Nanobody mutants against a DUF6455 domain protein

The target is a DUF6455 domain-containing protein from Roseobacteraceae, possibly just one domain of it.

Target sequence: MHDLDKLKRHAALFDEMAQLQDVDLEQAMLDGHLSIPDLDDAVLRCANCKEPRACAVWQAQQSVPVIQPPAYCQNQELFTELKEG

Starting nanobody (VHH): DVQLQESGGGSVQAGGSLTLSCTASGLPSGIYILGWYRQAPGKERELIATITFGRTTIYKDSVQGRFIITRDNTGDNTKSTVTLQMNRLKPEDTAVYYCNTEDIVTEDETWGQGTRVTVSS

The two are predicted to dock like this:
């Protein structure tokens, strides 16, 4: 069980990673493409990432939409699915 | 400078509801997260709910389903209003509630003054 502080941080990293790819998480949920359990699972997968600081630094350096997350991202498959609709 | 102002605290009987509000201004650029913490007398401050810019939420298990955190990102990215709707309140929810922001990269935090919530049995 991850502590709440870790989950808080990874929710922010997951959300920003989606925004960098032009994936609107709120809209995906409204369209029925992302359920609440899917979102919860995504945050938990992100919390298992071994590179959270590298992820935060990388995200802060981006100024344009990105095609995909760094290779270490535990949510590559989910983001691919959300981008394909 | 980040400034946080809480409001909405007060006294209520068990089973009642309260809505807390936090007006945030001067929010930094970069990745940050907004949240609510609480501190009961003689206890450590504990995280109870957070919300991201994209409205992804995290809740402490003991408040899940009873508390709802929301945010209003009005068109100025340096400002936000964060709301905590507290339902089915219990005496153990009695605490001072604090609004908080954290920059995820630098880990710098800012805290509000706190608003007191008292739940009578």
């Amino acid at each position: 069980m991850h502590d709440l502080d870790k989950l808080k941080r990874h929710a922010a990293l997951f959300d920003e990673m989606a925004q960098l790819q032009d994936v609107d998480l709120e809209q995906a949920m409204l369209d029925g493409h992302l359920s609440i359990p899917d979102l919860d699972d995504a945050v938990l997968r992100c919390a298992n990432c071994k590179e959270p600081r590298a992820c935060a630094v990388w995200q802060a350096q981006q100024s344009v939409p990105v095609i995909q997350p760094p290779a270490y991202c535990q949510n590559q498959e989910l983001f691919t699915e959300l981008k394909e609709g | 400078d980040v400034q946080l102002q809480e409001s909405g605290g007060g006294s209520v009987q068990a089973g009642g509801s309260l809505t807390l509000s936090c007006t945030a201004s001067g929010l930094p650029s970069g990745i940050y997260i907004l949240g609510w913490y609480r501190q009961a007398p003689g206890k450590e401050r504990e995280l109870i709910a957070t919300i991201t810019f994209g409205r992804t939420t995290i809740y402490k298990d003991s408040v899940q389903g009873r508390f709802i955190i929301t945010r209003d990102n009005t068109g100025d990215n340096t400002k936000s209003t964060v709301t905590l709707q507290m339902n089915r309140l219990k005496p153990e929810d009695t605490a001072v509630y604090y609004c908080n922001t954290e920059d995820i990269v630098t880990e710098d935090e800012t805290w509000g003054q706190g608003t007191r919530v008292t739940v009578s049995s």

Both chains are numbered sequentially, not by an antibody scheme. Target and binder are modelled together, so every structure and binding outcome here is computed, not measured.

The starting binder lies across a helical face of the target. From CDR2, T52 and the G54 backbone hydrogen-bond to target D15, R55 pairs with target E26, and I58 rests on target L4, L7 and A11. Target K8 is surrounded by the binder's I33, Y37, L47, T50 and E102. CDR1 and CDR3 also reach a further helix, at target R53, A56 and Q59. Each mutant is built on and compared with the reference, the best design so far.

1. T52W+T56Y. In CDR2, T52 sits against target A11, A12 and D15, and T56 against target L39. The variant, modelled in complex with the target, is seemingly a much weaker binder. It has no reliable pose. Two aromatic rings may be too bulky here, though their effects cannot be separated.

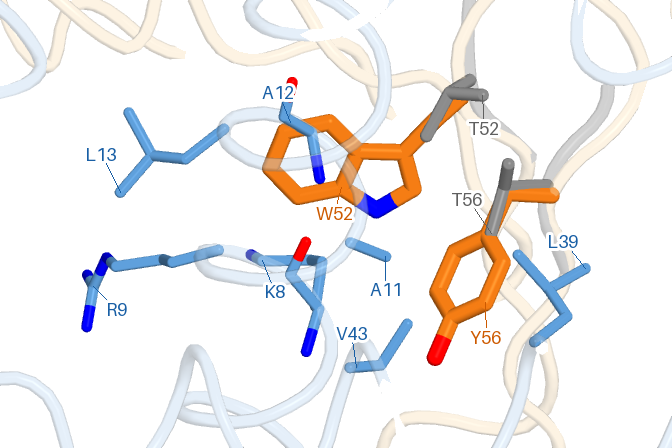
T52W+T56Y laid onto the reference pose near target A11, A12 and L39, with old side chains gray, new ones orange and target residues blue. In every panel, a dashed line is a polar contact in that particular model; the text counts only contacts that most of the models share.

2. I31V+I58V. I31 in CDR1 touches target E16 and Q59; I58 covers target L4, L7 and A11. Predicted affinity after both mutations: about unchanged. The valines lose target Q59 and A11, while binder K60 gains target L4. Slight trimming that preserves hydrophobic character seems tolerated. The reference stays.

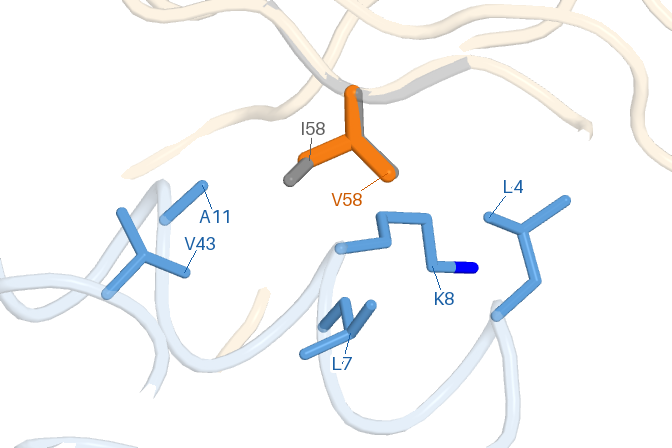
I58V beside target L4, L7 and A11.

3. F53L+R55Q+I58D. Within CDR2, F53 leans on target Q19, R55 pairs with target E26, and I58 covers the target's leucine patch. There is reason to expect that these mutations make binding far weaker. No convincing complex emerges. Removing a salt bridge and pressing a carboxylate against leucines could both be costly.

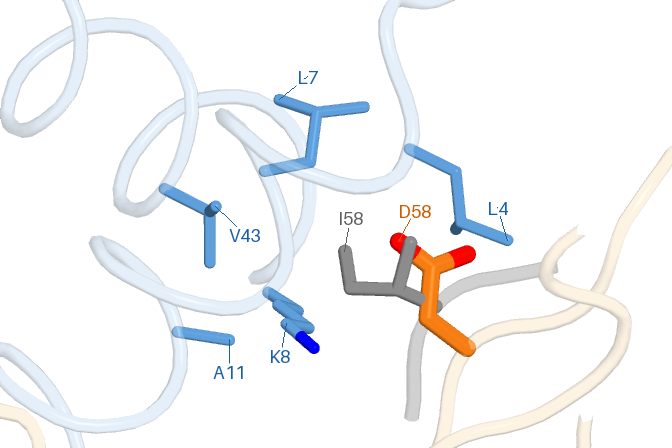
I58D beside target L4, L7 and A11.

4. T50V+I104L. T50 in CDR2 touches target K8; I104 in CDR3 touches target R9 and A12. Modelled with the target, this mutant appears to be a weaker binder. V50 still meets target K8, and L104 trades target A12 for L13. The contacts do not explain the drop, although losing a hydroxyl near the lysine might matter.

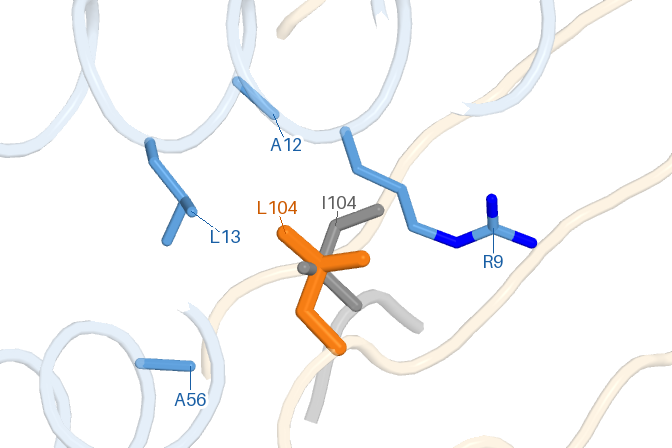
I104L among target R9, A12, L13 and A56.

5. G54L+I58F. The G54 backbone hydrogen-bonds to target D15, and I58 lies on target L4, L7 and A11. Computed affinity after the pair: greatly reduced. The model finds no dependable placement. Leucine may distort a turn that needs glycine, or phenylalanine may overfill the patch.

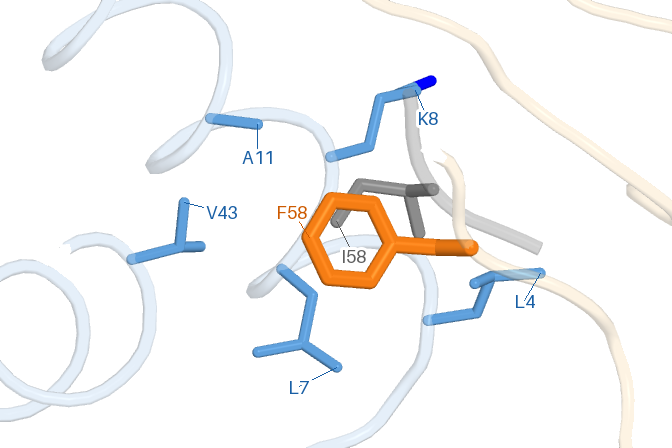
I58F near target L4, L7, A11 and V43.

6. I33F+G54L+E102N. I33 in CDR1 touches target K8 and A12, and G54 bonds to target D15. E102 in CDR3 pairs with target K8 but lies near the like-charged target D5. The expectation is that these mutations weaken binding greatly. The pose is uncertain. G54L recurs, but added bulk at 33 and the lost charge are equally plausible causes.

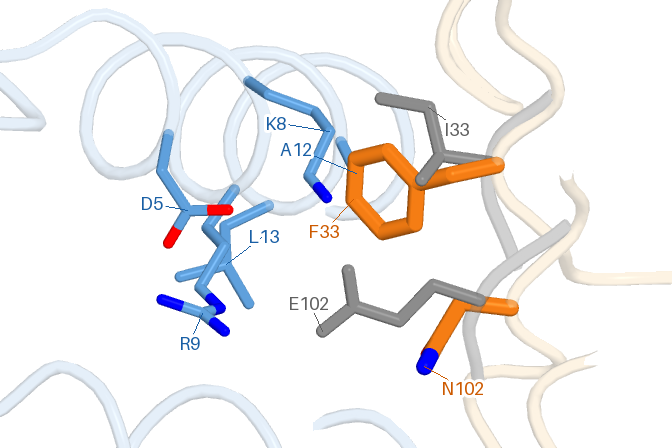
I33F+E102N laid onto the reference pose near target D5, K8, R9 and A12.

7. I33L+R55G+V105L. I33 touches target K8 and A12, and R55 pairs with target E26. V105 in CDR3 rests on target A56, its backbone bonded to target R53. The modelled variant is seemingly a weaker binder. L33 adds target R9, L105 gains target V57 but loses the backbone bond, and G55 only grazes target D15. The lost polar links probably outweigh the extra packing.

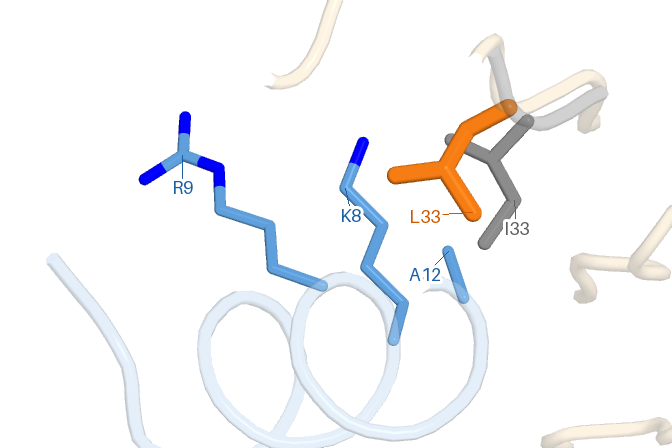
I33L beside target K8, R9 and A12.

8. T52K. T52 fits against target A11 and A12 and hydrogen-bonds to target D15. Predicted affinity after T52K: sharply reduced. No credible pose remains. Lysine might seem a natural partner for the aspartate, but the space over the alanines is probably too shallow for it.

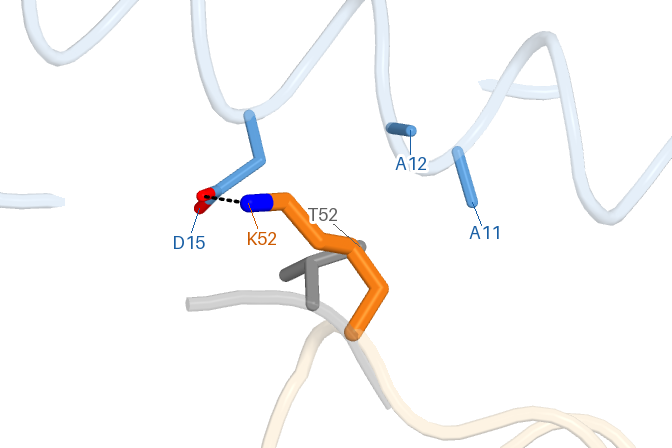
T52K beside target A11, A12 and D15.

9. I33V+I104L. I33 touches target K8 and A12; I104 touches target R9 and A12. There is reason to expect that the pair makes binding stronger. V33 keeps both partners, L104 reaches target L13, binder Y37 hydrogen-bonds to target D5, and E102 is no longer close to that acid. Similar shifts occurred in mutant 4, so the difference may lie in shortening residue 33 or keeping T50. This becomes the reference.

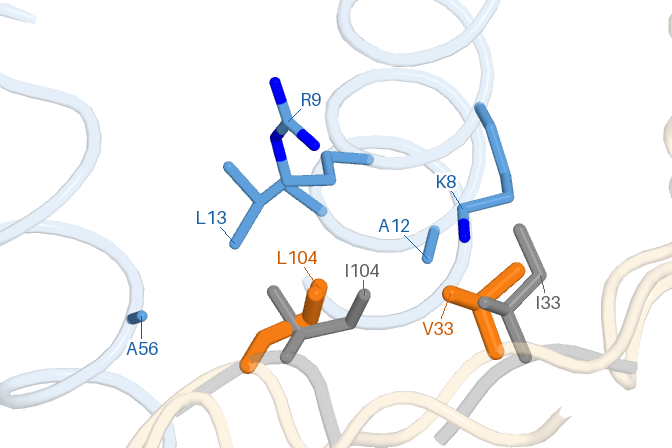
I33V+I104L among target K8, R9, A12 and L13.

10. E102G. E102 now forms salt bridges with target K8 and R9. In its modelled complex, the variant looks a much weaker binder. Glycine makes no lasting contact, and L104 gaining target A12 does not compensate. The basic pair apparently needs an acidic partner, though added loop flexibility could also hurt.

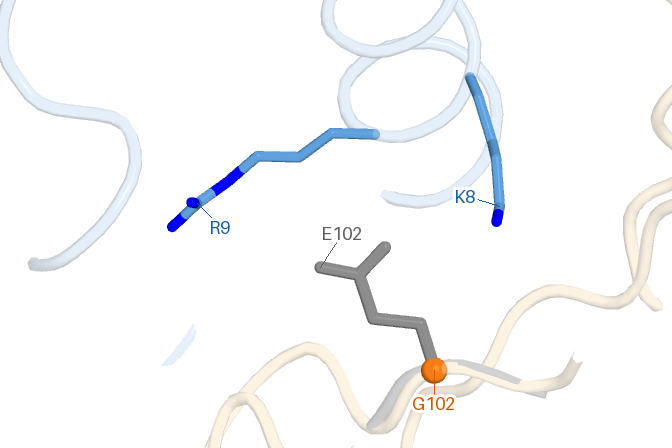
E102G beside target K8 and R9.

11. T52K+Y59H. T52 sits against target A11, A12 and D15, while Y59 in CDR2 just brushes target L4. Expected affinity after these mutations: far lower. The binder has no settled position. T52K did the same alone, so little can be learned about histidine.

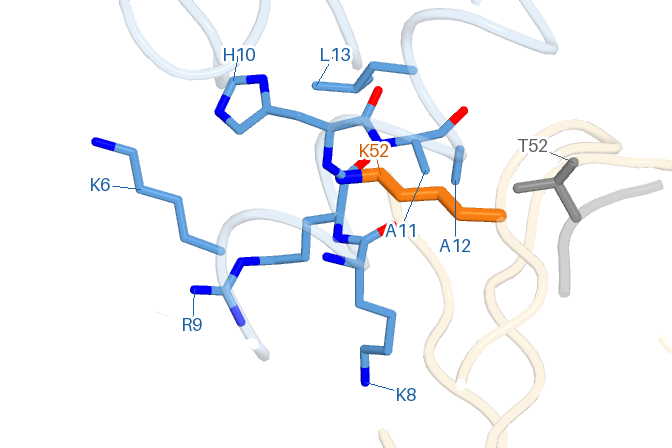
T52K laid onto the reference pose near target K8, A11 and A12.

12. I31F+Y32W+V105N. In CDR1, I31 touches target E16, A56 and Q59, and Y32 skims target A12. V105 contacts target R53 and A56. These mutations can be expected to make binding much weaker. F31 retains only target E16, W32 has no stable partner, and N105 loses the backbone bond. Both loops seem to loosen from the target's further helix.

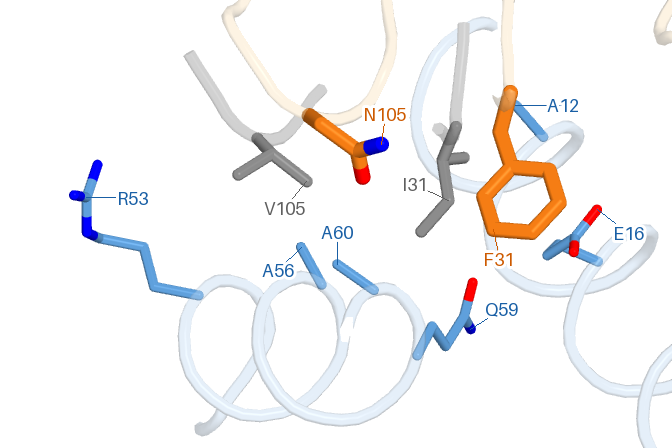
I31F+V105N near target E16, R53, A56 and Q59.

13. I31F. I31 spans target E16, A56 and Q59. The variant, modelled with the target, is seemingly a weaker binder. F31 exchanges target A56 for A60. In CDR3, L104 shifts from target L13 to A12 and E102 loses packing against target R9, though E107 gains a salt bridge there. The ring may be nudging the neighbouring loop out of place.

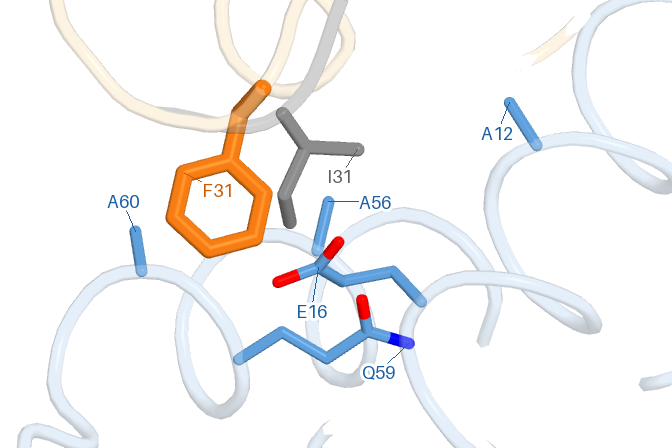
I31F among target E16, A56, Q59 and A60.

14. T52N+Y59F. T52 rests on target A11, A12 and D15; Y59 is marginal to target L4. Predicted affinity after the pair: improved. N52 hydrogen-bonds to the target A11 backbone and still touches target A12 and D15, while F59 remains peripheral. A compact polar side chain seems to suit position 52, but neither mutation is isolated. Both enter the reference.

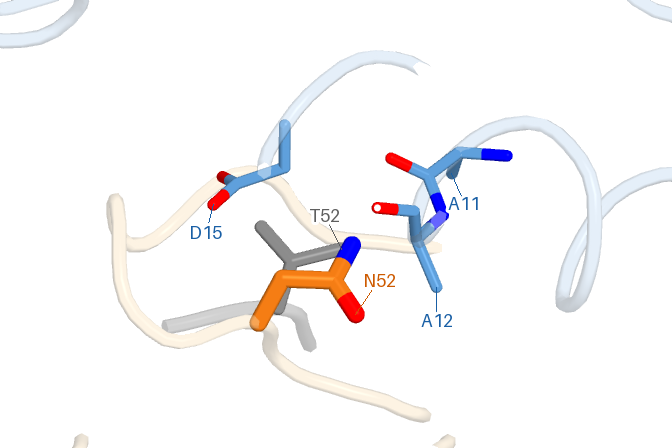
T52N beside target A11, A12 and D15.

15. F53R. F53 leans on target Q19. There is reason to expect that F53R makes binding stronger. The arginine keeps that contact and adds a salt bridge to target E16, probably suiting this acidic, polar stretch better than a ring does. The mutation is carried forward.

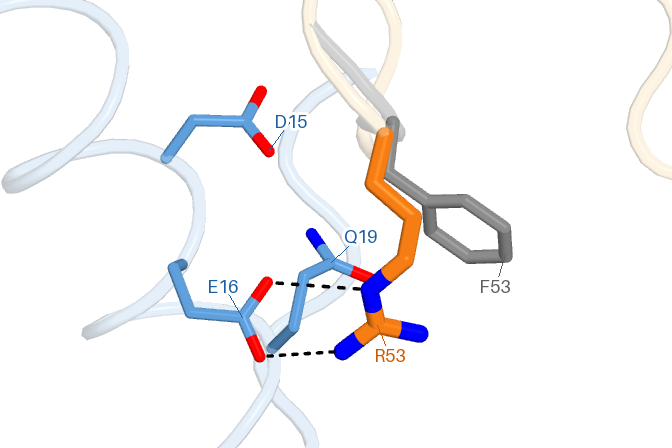
F53R beside target D15, E16 and Q19.

16. T50M+R55N. T50 touches target K8, and R55 pairs with target E26. The modelled mutant appears to be a far weaker binder. Its placement is unreliable. Methionine may crowd the lysine, and asparagine cannot replace the salt bridge.

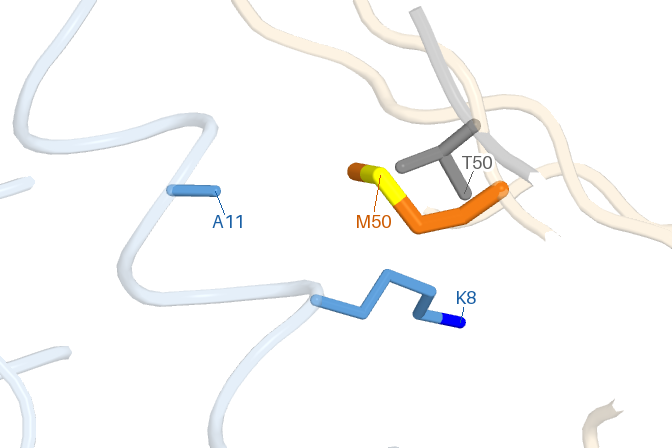
T50M beside target K8 and A11.

17. G30R+N52T+T106F. G30 in CDR1 grazes target A60, N52 bonds to the target A11 backbone, and T106 in CDR3 has no regular partner. Computed affinity after these mutations: improved. R30 hydrogen-bonds to the backbone of target Q59 and Q62, the I31 backbone bonds to target E16, and T52 regains its bond to target D15. F106 makes no persistent contact. Arginine's reach to the end of the helix is a plausible contributor, though untested alone. All three join the reference.

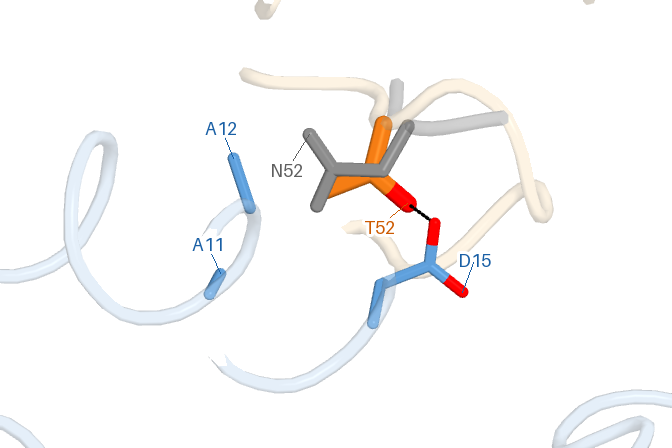
N52T beside target A11, A12 and D15.

18. R53Y. Binder R53 pairs with target E16 and hydrogen-bonds to target Q19. The prediction is that R53Y makes binding much weaker. Tyrosine merely rests on target Q19, and the hydrogen bonds from binder R30 and I31 vanish too. The charge pair may help hold CDR1 in position.

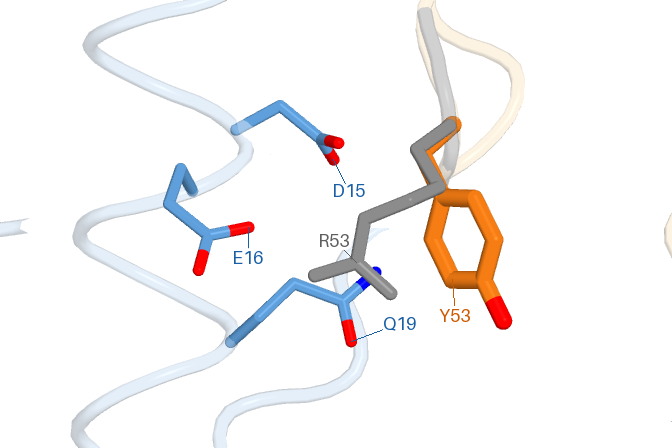
R53Y beside target D15, E16 and Q19.

19. I31F+E102N. I31 contacts target E16, Q59 and A60; E102 touches target R9 and pairs with target K8. In the modelled complex, this variant is seemingly a much weaker binder. F31 keeps its partners, but N102 scarcely reaches target K8, and binder E109 loses its own salt bridge to that lysine. Lost charge pairing is a likely cause, and I31F may add to it.

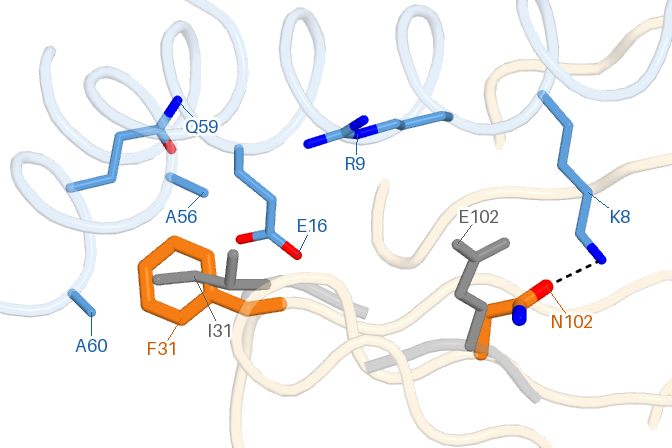
I31F+E102N near target K8, R9, E16 and Q59.

The best design is mutant 17, which carries G30R+I33V+F53R+Y59F+I104L+T106F relative to the start, with T52 restored. It is predicted to bind far more strongly than the starting nanobody, and its modelled interface is confident.

Final sequence: DVQLQESGGGSVQAGGSLTLSCTASGLPSRIYVLGWYRQAPGKERELIATITRGRTTIFKDSVQGRFIITRDNTGDNTKSTVTLQMNRLKPEDTAVYYCNTEDLVFEDETWGQGTRVTVSS

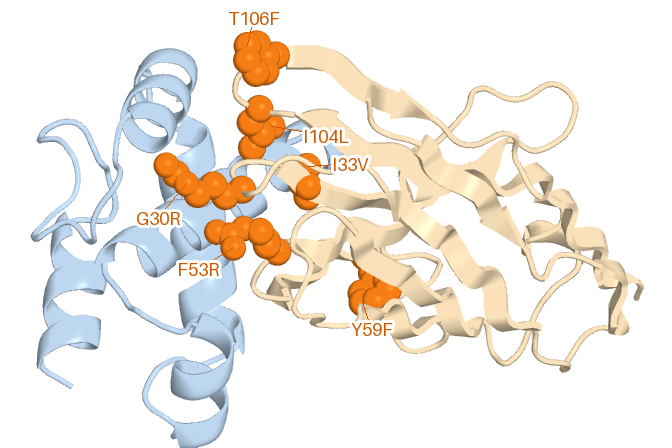
The final complex, target pale blue and binder pale orange, with side chains that differ from the start as orange spheres.

The predictions favor a binder that matches the target's charges and stays compact between them. Target K8 and R9 want an acid at binder position 102, with Y37, N100 and E109 also engaging the lysine. Target E16 and Q19 favor arginine at 53 over an aromatic ring. Arginine at 55 pairs with target E26, although its replacements were all tested alongside other mutations. Over target A11, A12 and D15, position 52 takes a small polar residue, threonine or asparagine, with G54 supplying a backbone bond.

Aliphatic side chains suit the remaining surface: isoleucine or valine at 58 over the target's leucines, isoleucine or valine at 31, valine at 33 and 105, and leucine at 104. R30 appears useful for reaching the target backbone, while F59 and F106 have no demonstrated role. The clearest things to avoid are lysine at 52, phenylalanine at 31, and losing the charge at 53 or 102. Enlarging 50, 54 or 56, or placing an acid or ring at 58, also looks unfavorable, but only from combined mutations.